Biochemist: The target is a cysteine methyltransferase from an Acidobacteriota bacterium: MLLVDELPSPIGPLTLTVRDGRVCLLHFGPRDSYVDRALARWYPGVTAAAGTAPHVREMLDSYFDGNIAALDRIDVEFNGTPFQRRVWDALRSIEAGATTSYAALAHVVGAPRAVRAVGAANGANPVAVIVPCHRVIGSNGSLTGYGGGMDRKKWLLAHEARHSGLFHSVPGSRSSVLDPGSRF

The starting nanobody, numbered sequentially along its chain, is: QVQLVESGGGLVQAGGSLRLSCAASGRTSSITTNGWFRQAPGKEREFVAAIISVLEETYYADSVKGRFTISRDNAKNTVYLQMNSLKPEDTAVYYCAAIGDGTISIPEKYFQYWGQGTQVTVSS

Predicted structure:
Amino acid sequence: MLLVDELPSPIGPLTLTVRDGRVCLLHFGPRDSYVDRALARWYPGVTAAAGTAPHVREMLDSYFDGNIAALDRIDVEFNGTPFQRRVWDALRSIEAGATTSYAALAHVVGAPRAVRAVGAANGANPVAVIVPCHRVIGSNGSLTGYGGGMDRKKWLLAHEARHSGLFHSVPGSRSSVLDPGSRF
Amino acid sequence: QVQLVESGGGLVQAGGSLRLSCAASGRTSSITTNGWFRQAPGKEREFVAAIISVLEETYYADSVKGRFTISRDNAKNTVYLQMNSLKPEDTAVYYCAAIGDGTISIPEKYFQYWGQGTQVTVSS
């Protein structure tokens, strides 16, 4: 069974698609033609029903409330080339509250001379946030780019930095209370 | 290689103000995070404030929030800590620190470069 769950978040509406309890897509925005084309390609002839994925929602809500390690408890299913899947798997090893470089990621996946290809695979990540492509930045600390937009990348990194344990109980319990989420 | 040099420490009366400076030199282009930490005699070093310029974010310990302000002058490669409404409890050696390996983080374990420290003494 393939579920499509649309939910609010501090970084705007999200659409997630879940197959057998595993997230296969997290898209910024409502269900649109991008989502439908991806599902038709990966799961030909399968109807994607609107529904709620309560475990995934609980973990995402927990993440946005400041439990930044909660994403690790979400199961994922990758639709991509073997190289893409290696890169996406490696992304899940990047600790919340930290970042890595494209060059370091290329080394981890065994392709140290293919930094541009690693960057392209990172940008093709179908499960945004949960598979943390936002944690990959330039070697000099530049944010470079992000498929969900730079404002979302900045927000996610700031959120994870805020909750990485350096200071407890900093102002406001959640960004959505203090940050007008309408910006997205 | 990044070198950090603090200045601006000294003796000040309770209720007074002091501005600390941290000048960075060397390979500063990979600095992502600047921070201030402090250590009072017999205590562990504690976080005071941090700034992540690329994210336009500042962070403060609860004990200094509303009284201290961290800022950065990119043209001078200098980070400041403006300390207002000082209390005797703020007496400590203040260290500036930086993360310079291109990562964005705040936990103290990620700070690689440290200044020599500057003494701040707040008299009652």

Structural biologist: Every structure here, and every gain, loss or tie, is computed rather than measured.

Biochemist: Does L55Y, in the binder's CDR2, damage the interface?

Structural biologist: Yes, predicted binding suffers badly. L55 nestles against the target's L143, K154, L157 and A158, while the tyrosine variant cannot be placed reliably. The ring may be too bulky for this largely nonpolar patch.

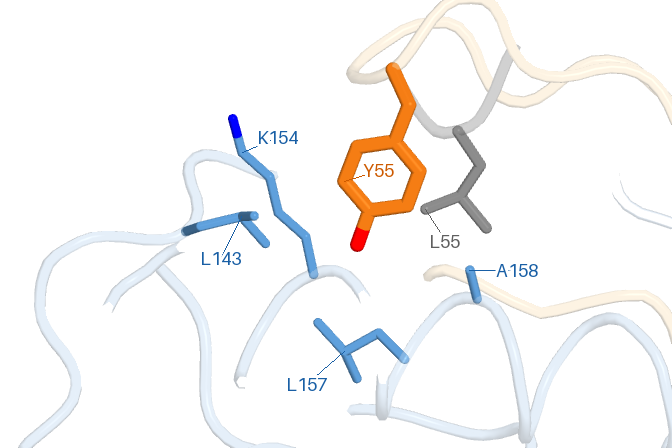
L55Y beside target L143, K154, L157 and A158, with the old side chain gray, the new one orange and target residues blue. Only one of the repeated predictions is pictured each time, with dashes for its possible hydrogen bonds; the text goes by what most predictions agree on, which may be fewer bonds.

Biochemist: What is the expected effect of S53E, also in CDR2?

Structural biologist: Essentially none. The binder shifts, but neither residue holds a steady contact with the target, so the added charge apparently finds no partner. Serine stays.

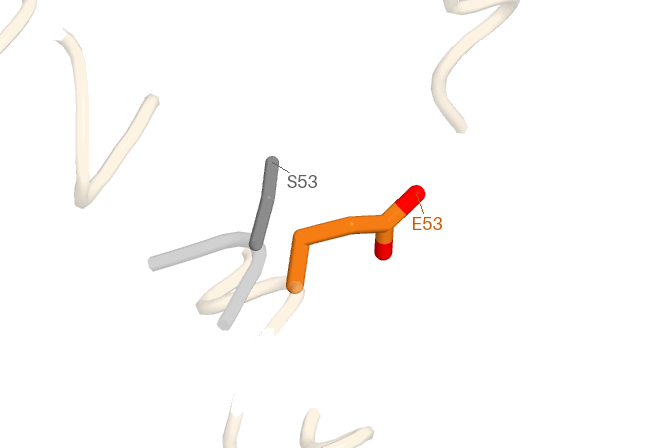
S53E, with no target residue close enough to draw.

Biochemist: Is the variant with S29G in CDR1 and S105Y in CDR3 predicted to bind more strongly?

Structural biologist: No, far more weakly. Originally S29 grazes target N140 and S105 hydrogen-bonds to the backbone of target G97. The variant has no dependable placement, and this round cannot separate the substitutions.

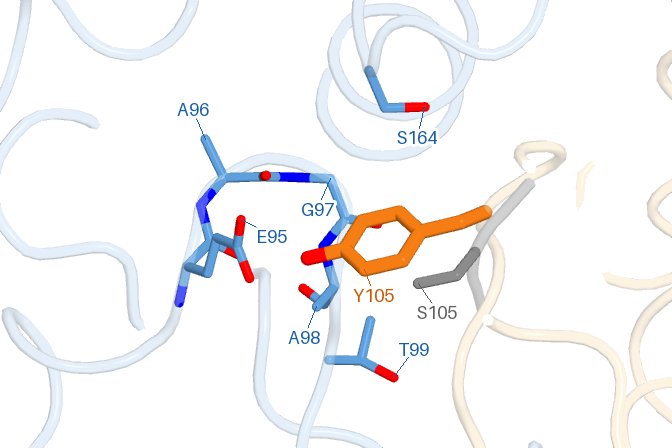
S105Y laid onto the earlier pose, near target E95, G97, A98 and T99.

Biochemist: Can S105Y alone out-bind the working design?

Structural biologist: No, it falls far short in the prediction, again without a credible arrangement. Tyrosine is therefore enough to do the damage, perhaps because its rigid ring cannot fit where serine's small hydroxyl reaches G97.

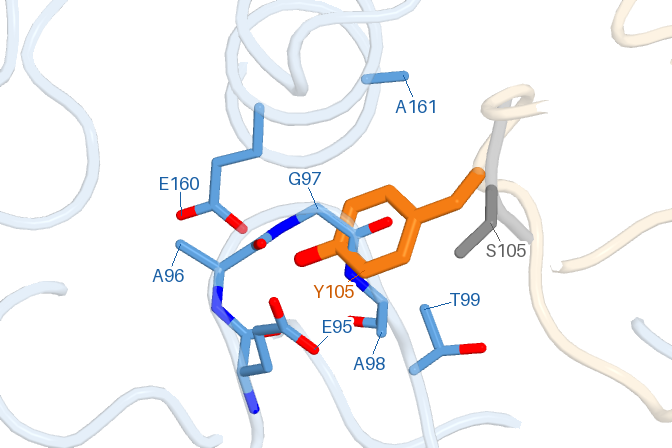
S105Y laid onto the earlier pose, near target G97, A98, T99 and A161.

Biochemist: Does I52T, in CDR2, harm the interface?

Structural biologist: Yes, binding likely suffers severely. I52 only brushes target A161, yet with threonine the binder's placement becomes uncertain. That light contact doesn't explain the loss; isoleucine may support the loop's shape.

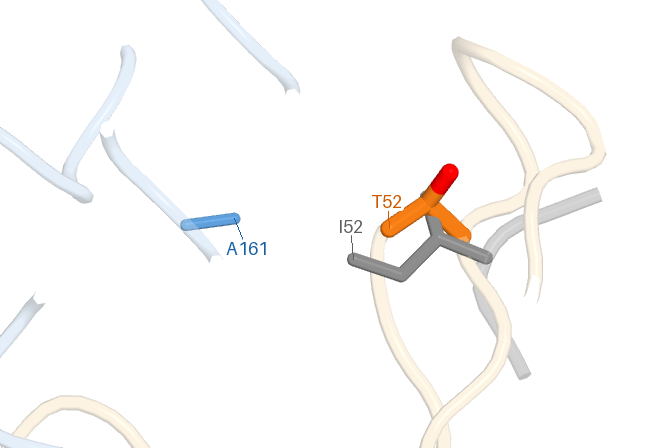
I52T beside target A161.

Biochemist: What should S105R do to binding?

Structural biologist: It is expected to make little difference. The binder moves, and the hydrogen bond to target G97 gives way to glancing contact with G97 and A98. Flexible arginine may bend aside where tyrosine cannot. We keep serine.

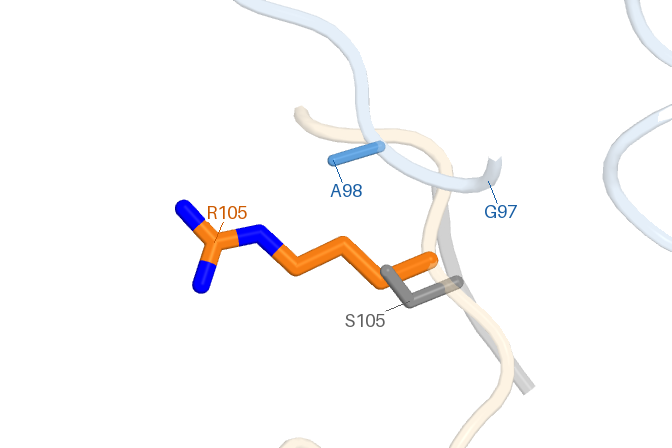
S105R near target G97 and A98, with the old binder laid onto the new pose.

Biochemist: Is I104L, in CDR3, predicted to tighten binding?

Structural biologist: No, it appears to weaken it. I104 hydrogen-bonds through its backbone to target T99 and leans on I137. Leucine, in a shifted complex, lies against T99 and L157 without that bond. Isoleucine's branching near the backbone may suit this site better.

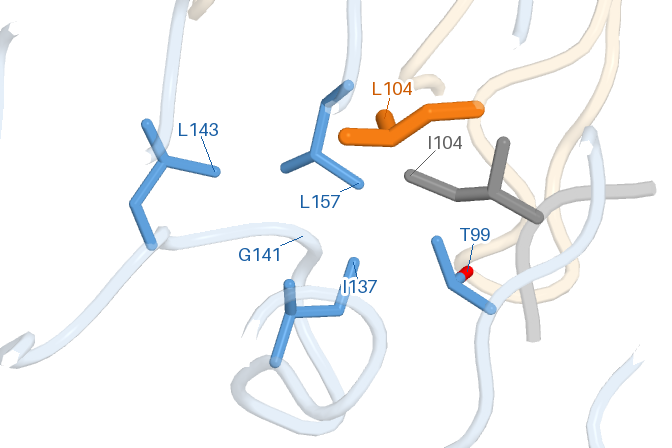
I104L among target T99, I137, L143 and L157.

Biochemist: Can T103H, next door, beat the working design?

Structural biologist: No, the prediction is a tie. T103 skims target T99 and I137, while histidine hydrogen-bonds to the T99 backbone as the binder repositions. A new bond need not bring a net gain, and threonine stays.

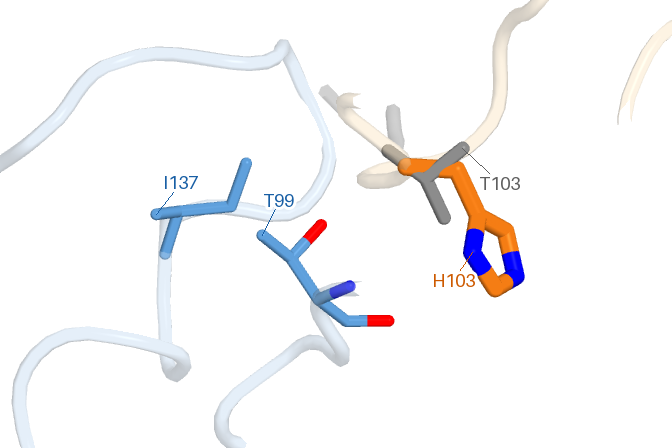
T103H beside target T99 and I137.

Biochemist: Does L55V hurt the interface?

Structural biologist: Yes, predicted binding drops sharply, leaving no trustworthy placement. Valine may be too short to span target L143, K154, L157 and A158. Since tyrosine also fares badly, the patch seems to need leucine's particular size and shape.

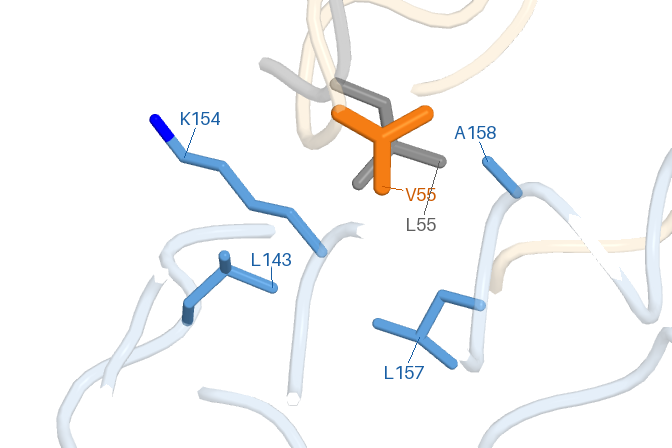
L55V beside target L143, K154, L157 and A158.

Biochemist: What effect is expected from S29L?

Structural biologist: Diminished binding. The binder shifts, but leucine grazes target N140 just as serine does, so the contacts offer no clear reason.

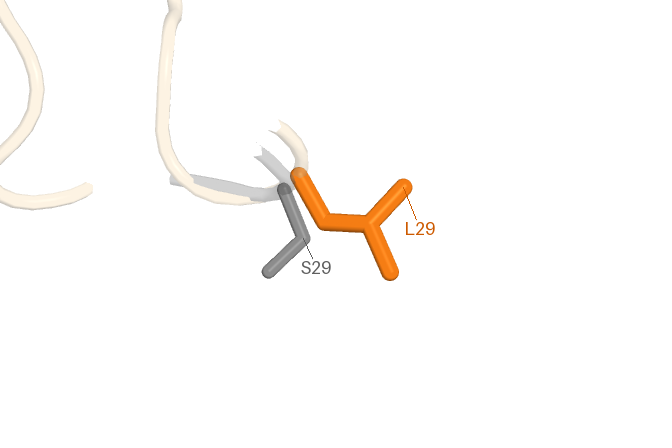
S29L, with the old binder laid onto the new pose and no target residue close enough to draw.

Biochemist: Is T103I predicted to bind more strongly?

Structural biologist: Yes, and it becomes the working design. Isoleucine itself only brushes target T99, but the binder resettles. Its G102 gains a backbone-to-backbone hydrogen bond with target S139, S105 rests on A98, and K109 forms a salt bridge with E95, although L55 leaves L143. The benefit probably comes from how CDR3 now sits.

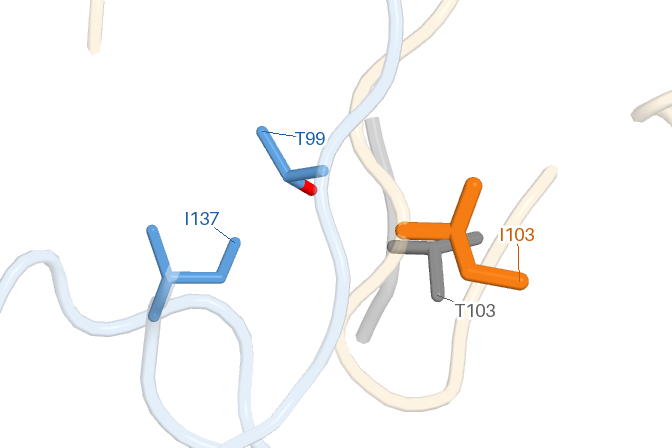
T103I beside target T99 and I137.

Biochemist: Can E108R, in CDR3, out-bind that design?

Structural biologist: No, it is predicted to fall far short. E108 has no steady contact, whereas arginine forms a salt bridge with target E95. The binder moves, bringing framework residues onto target V170 and F167, but I104 loses its backbone pairing with T99, and Y59 and I106 leave A161. Those losses seem to outweigh the gains.

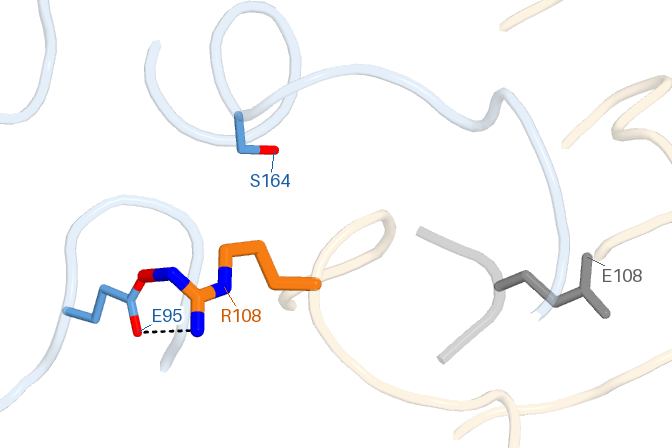
E108R near target E95 and S164, with the old binder laid onto the new pose.

Biochemist: Does I104W damage the interface?

Structural biologist: Yes, binding likely suffers greatly. I104 fits against target T99 and I137 while pairing with the T99 backbone. Tryptophan leaves the arrangement unresolved, plausibly because it crowds a site where even leucine is unfavorable.

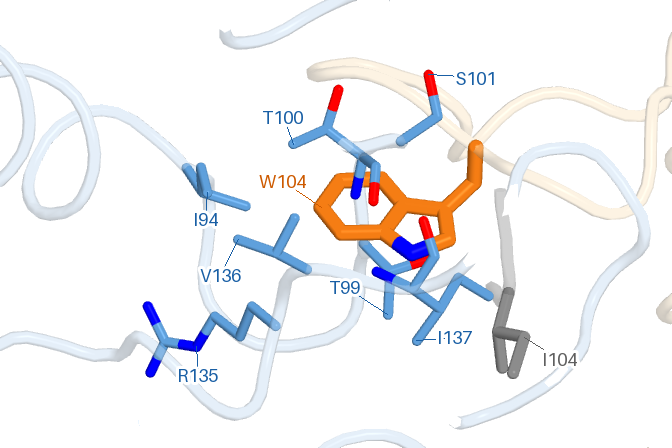
I104W laid onto the earlier pose, near target T99, S101, R135 and I137.

Biochemist: What is the expected effect of K109W, in CDR3?

Structural biologist: A steep fall in binding. Lysine's salt bridge with target E95 goes, and tryptophan lies against P180 instead. As the binder shifts, L55 regains target L143, but I104 loses its backbone pairing with T99 and S105 leaves A98. The positive charge may help hold CDR3 in place.

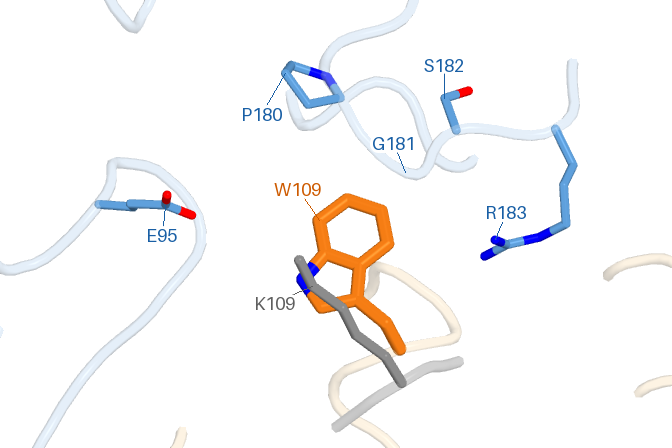
K109W near target E95 and P180.

Biochemist: Is S30R, in CDR1, predicted to strengthen binding?

Structural biologist: Yes, it appears to, and it joins the working design. Serine and arginine both just skim target S139 and N140, so the contacts leave the gain unexplained.

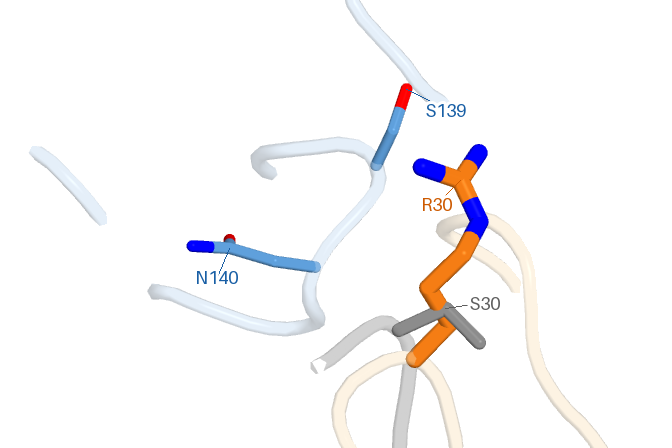
S30R beside target S139 and N140.

Biochemist: Can Y110N, in CDR3, outdo the working design?

Structural biologist: No, its predicted binding is far weaker. Y110 hydrogen-bonds to target E95 and rests on A98; asparagine, presumably too short, holds neither. The binder shifts and L55 recovers target L143, but G102 loses its hydrogen bonds to T99 and S139, and I104 its backbone pairing with T99.

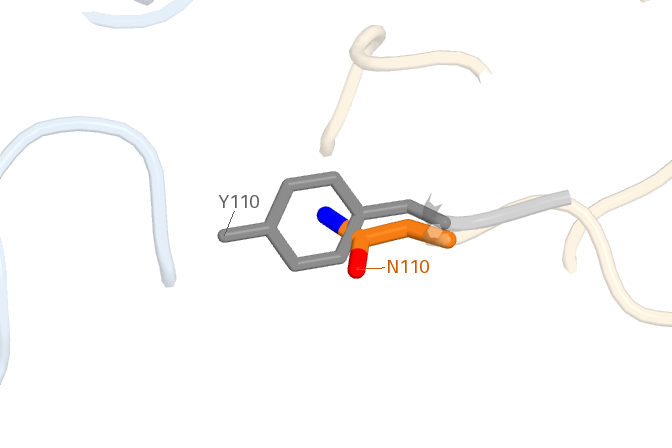
Y110N, with the old binder laid onto the new pose and no target residue close enough to draw.

Biochemist: Do P107R and E108R together damage the interface?

Structural biologist: No, they likely benefit binding, and both are carried forward. R107 keeps proline's contact with target S164 and adds a salt bridge to E95, while position 108 still has no steady partner. With the binder's shift, I104 settles against target T99. Arginine may reach E95 more comfortably from 107 than from 108, but P107R is never tried alone, so the credit belongs to the pair.

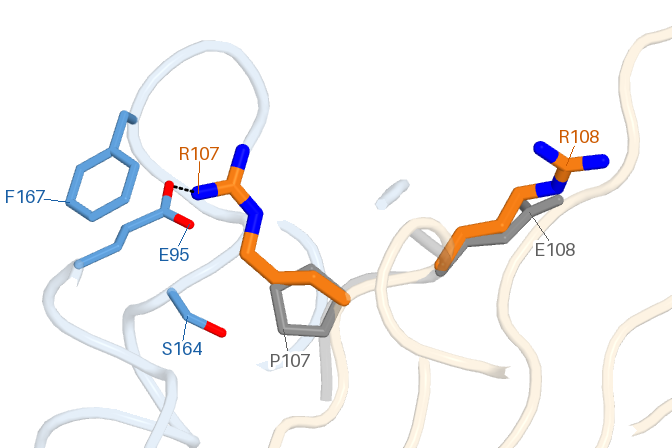
P107R and E108R near target E95, S164 and F167, with the old binder laid onto the new pose.

Biochemist: What is expected from R30E in CDR1 with Y59W in CDR2?

Structural biologist: Greatly diminished binding. Position 30 trades a faint touch on target S139 for one on N140, and tryptophan lies against A161 and R162 as tyrosine does. The charge reversal or the larger ring could be responsible; these similar contacts don't say which.

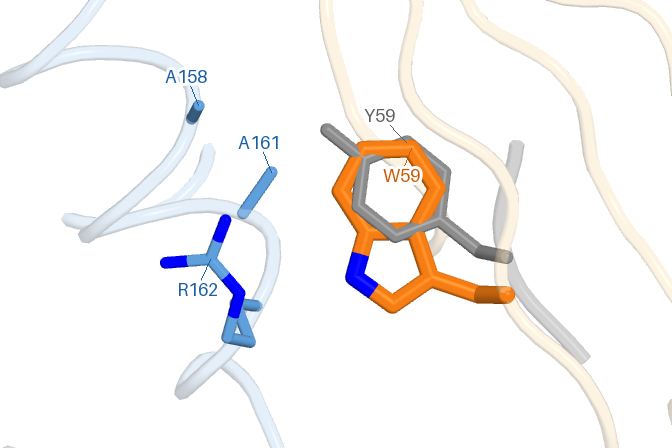
Y59W beside target A158, A161 and R162.

Biochemist: Which design comes out best overall?

Structural biologist: The one carrying S30R, T103I, P107R and E108R. It is predicted to bind far better than the start, with a confidently modelled interface: QVQLVESGGGLVQAGGSLRLSCAASGRTSRITTNGWFRQAPGKEREFVAAIISVLEETYYADSVKGRFTISRDNAKNTVYLQMNSLKPEDTAVYYCAAIGDGIISIRRKYFQYWGQGTQVTVSS

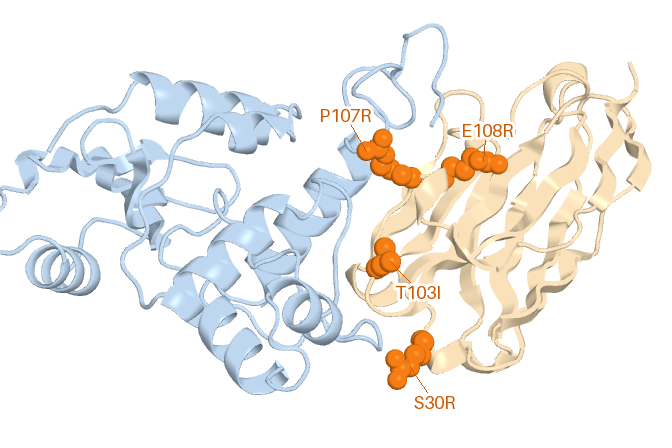
The final complex, with the target pale blue, the binder pale orange and side chains that differ from the start as orange spheres.

Biochemist: What does this target want from a binder?

Structural biologist: The predictions favor a CDR3 fitted closely to the target's loops. Binder G102 and I104 make backbone hydrogen bonds to T99, G102 also pairs with S139, and the I104 side chain rests on I137. Isoleucine is preferred at both 103 and 104, and a small hydroxyl at 105 reaches the backbone of target G97. The target's acidic E95 favors long, positive side chains at 107 and 109, plus tyrosine's hydroxyl at 110.

The target's helical surface favors well-matched nonpolar shapes: binder L55 against K154, L157 and A158, and Y59 and I106 against A161. Alongside, binder E57 forms a salt bridge with target R162 and V54 covers L143, though neither is varied here. Isoleucine at 52 and arginine at 30 are also favored, despite little direct contact.

The predictions argue against the bulky aromatics tried at 55, 104, 105 and 109, shorter side chains at 52, 55 and 110, leucine at 29, and E108R without P107R. Above all, they disfavor new contacts that cost the binder its backbone pairing with target T99.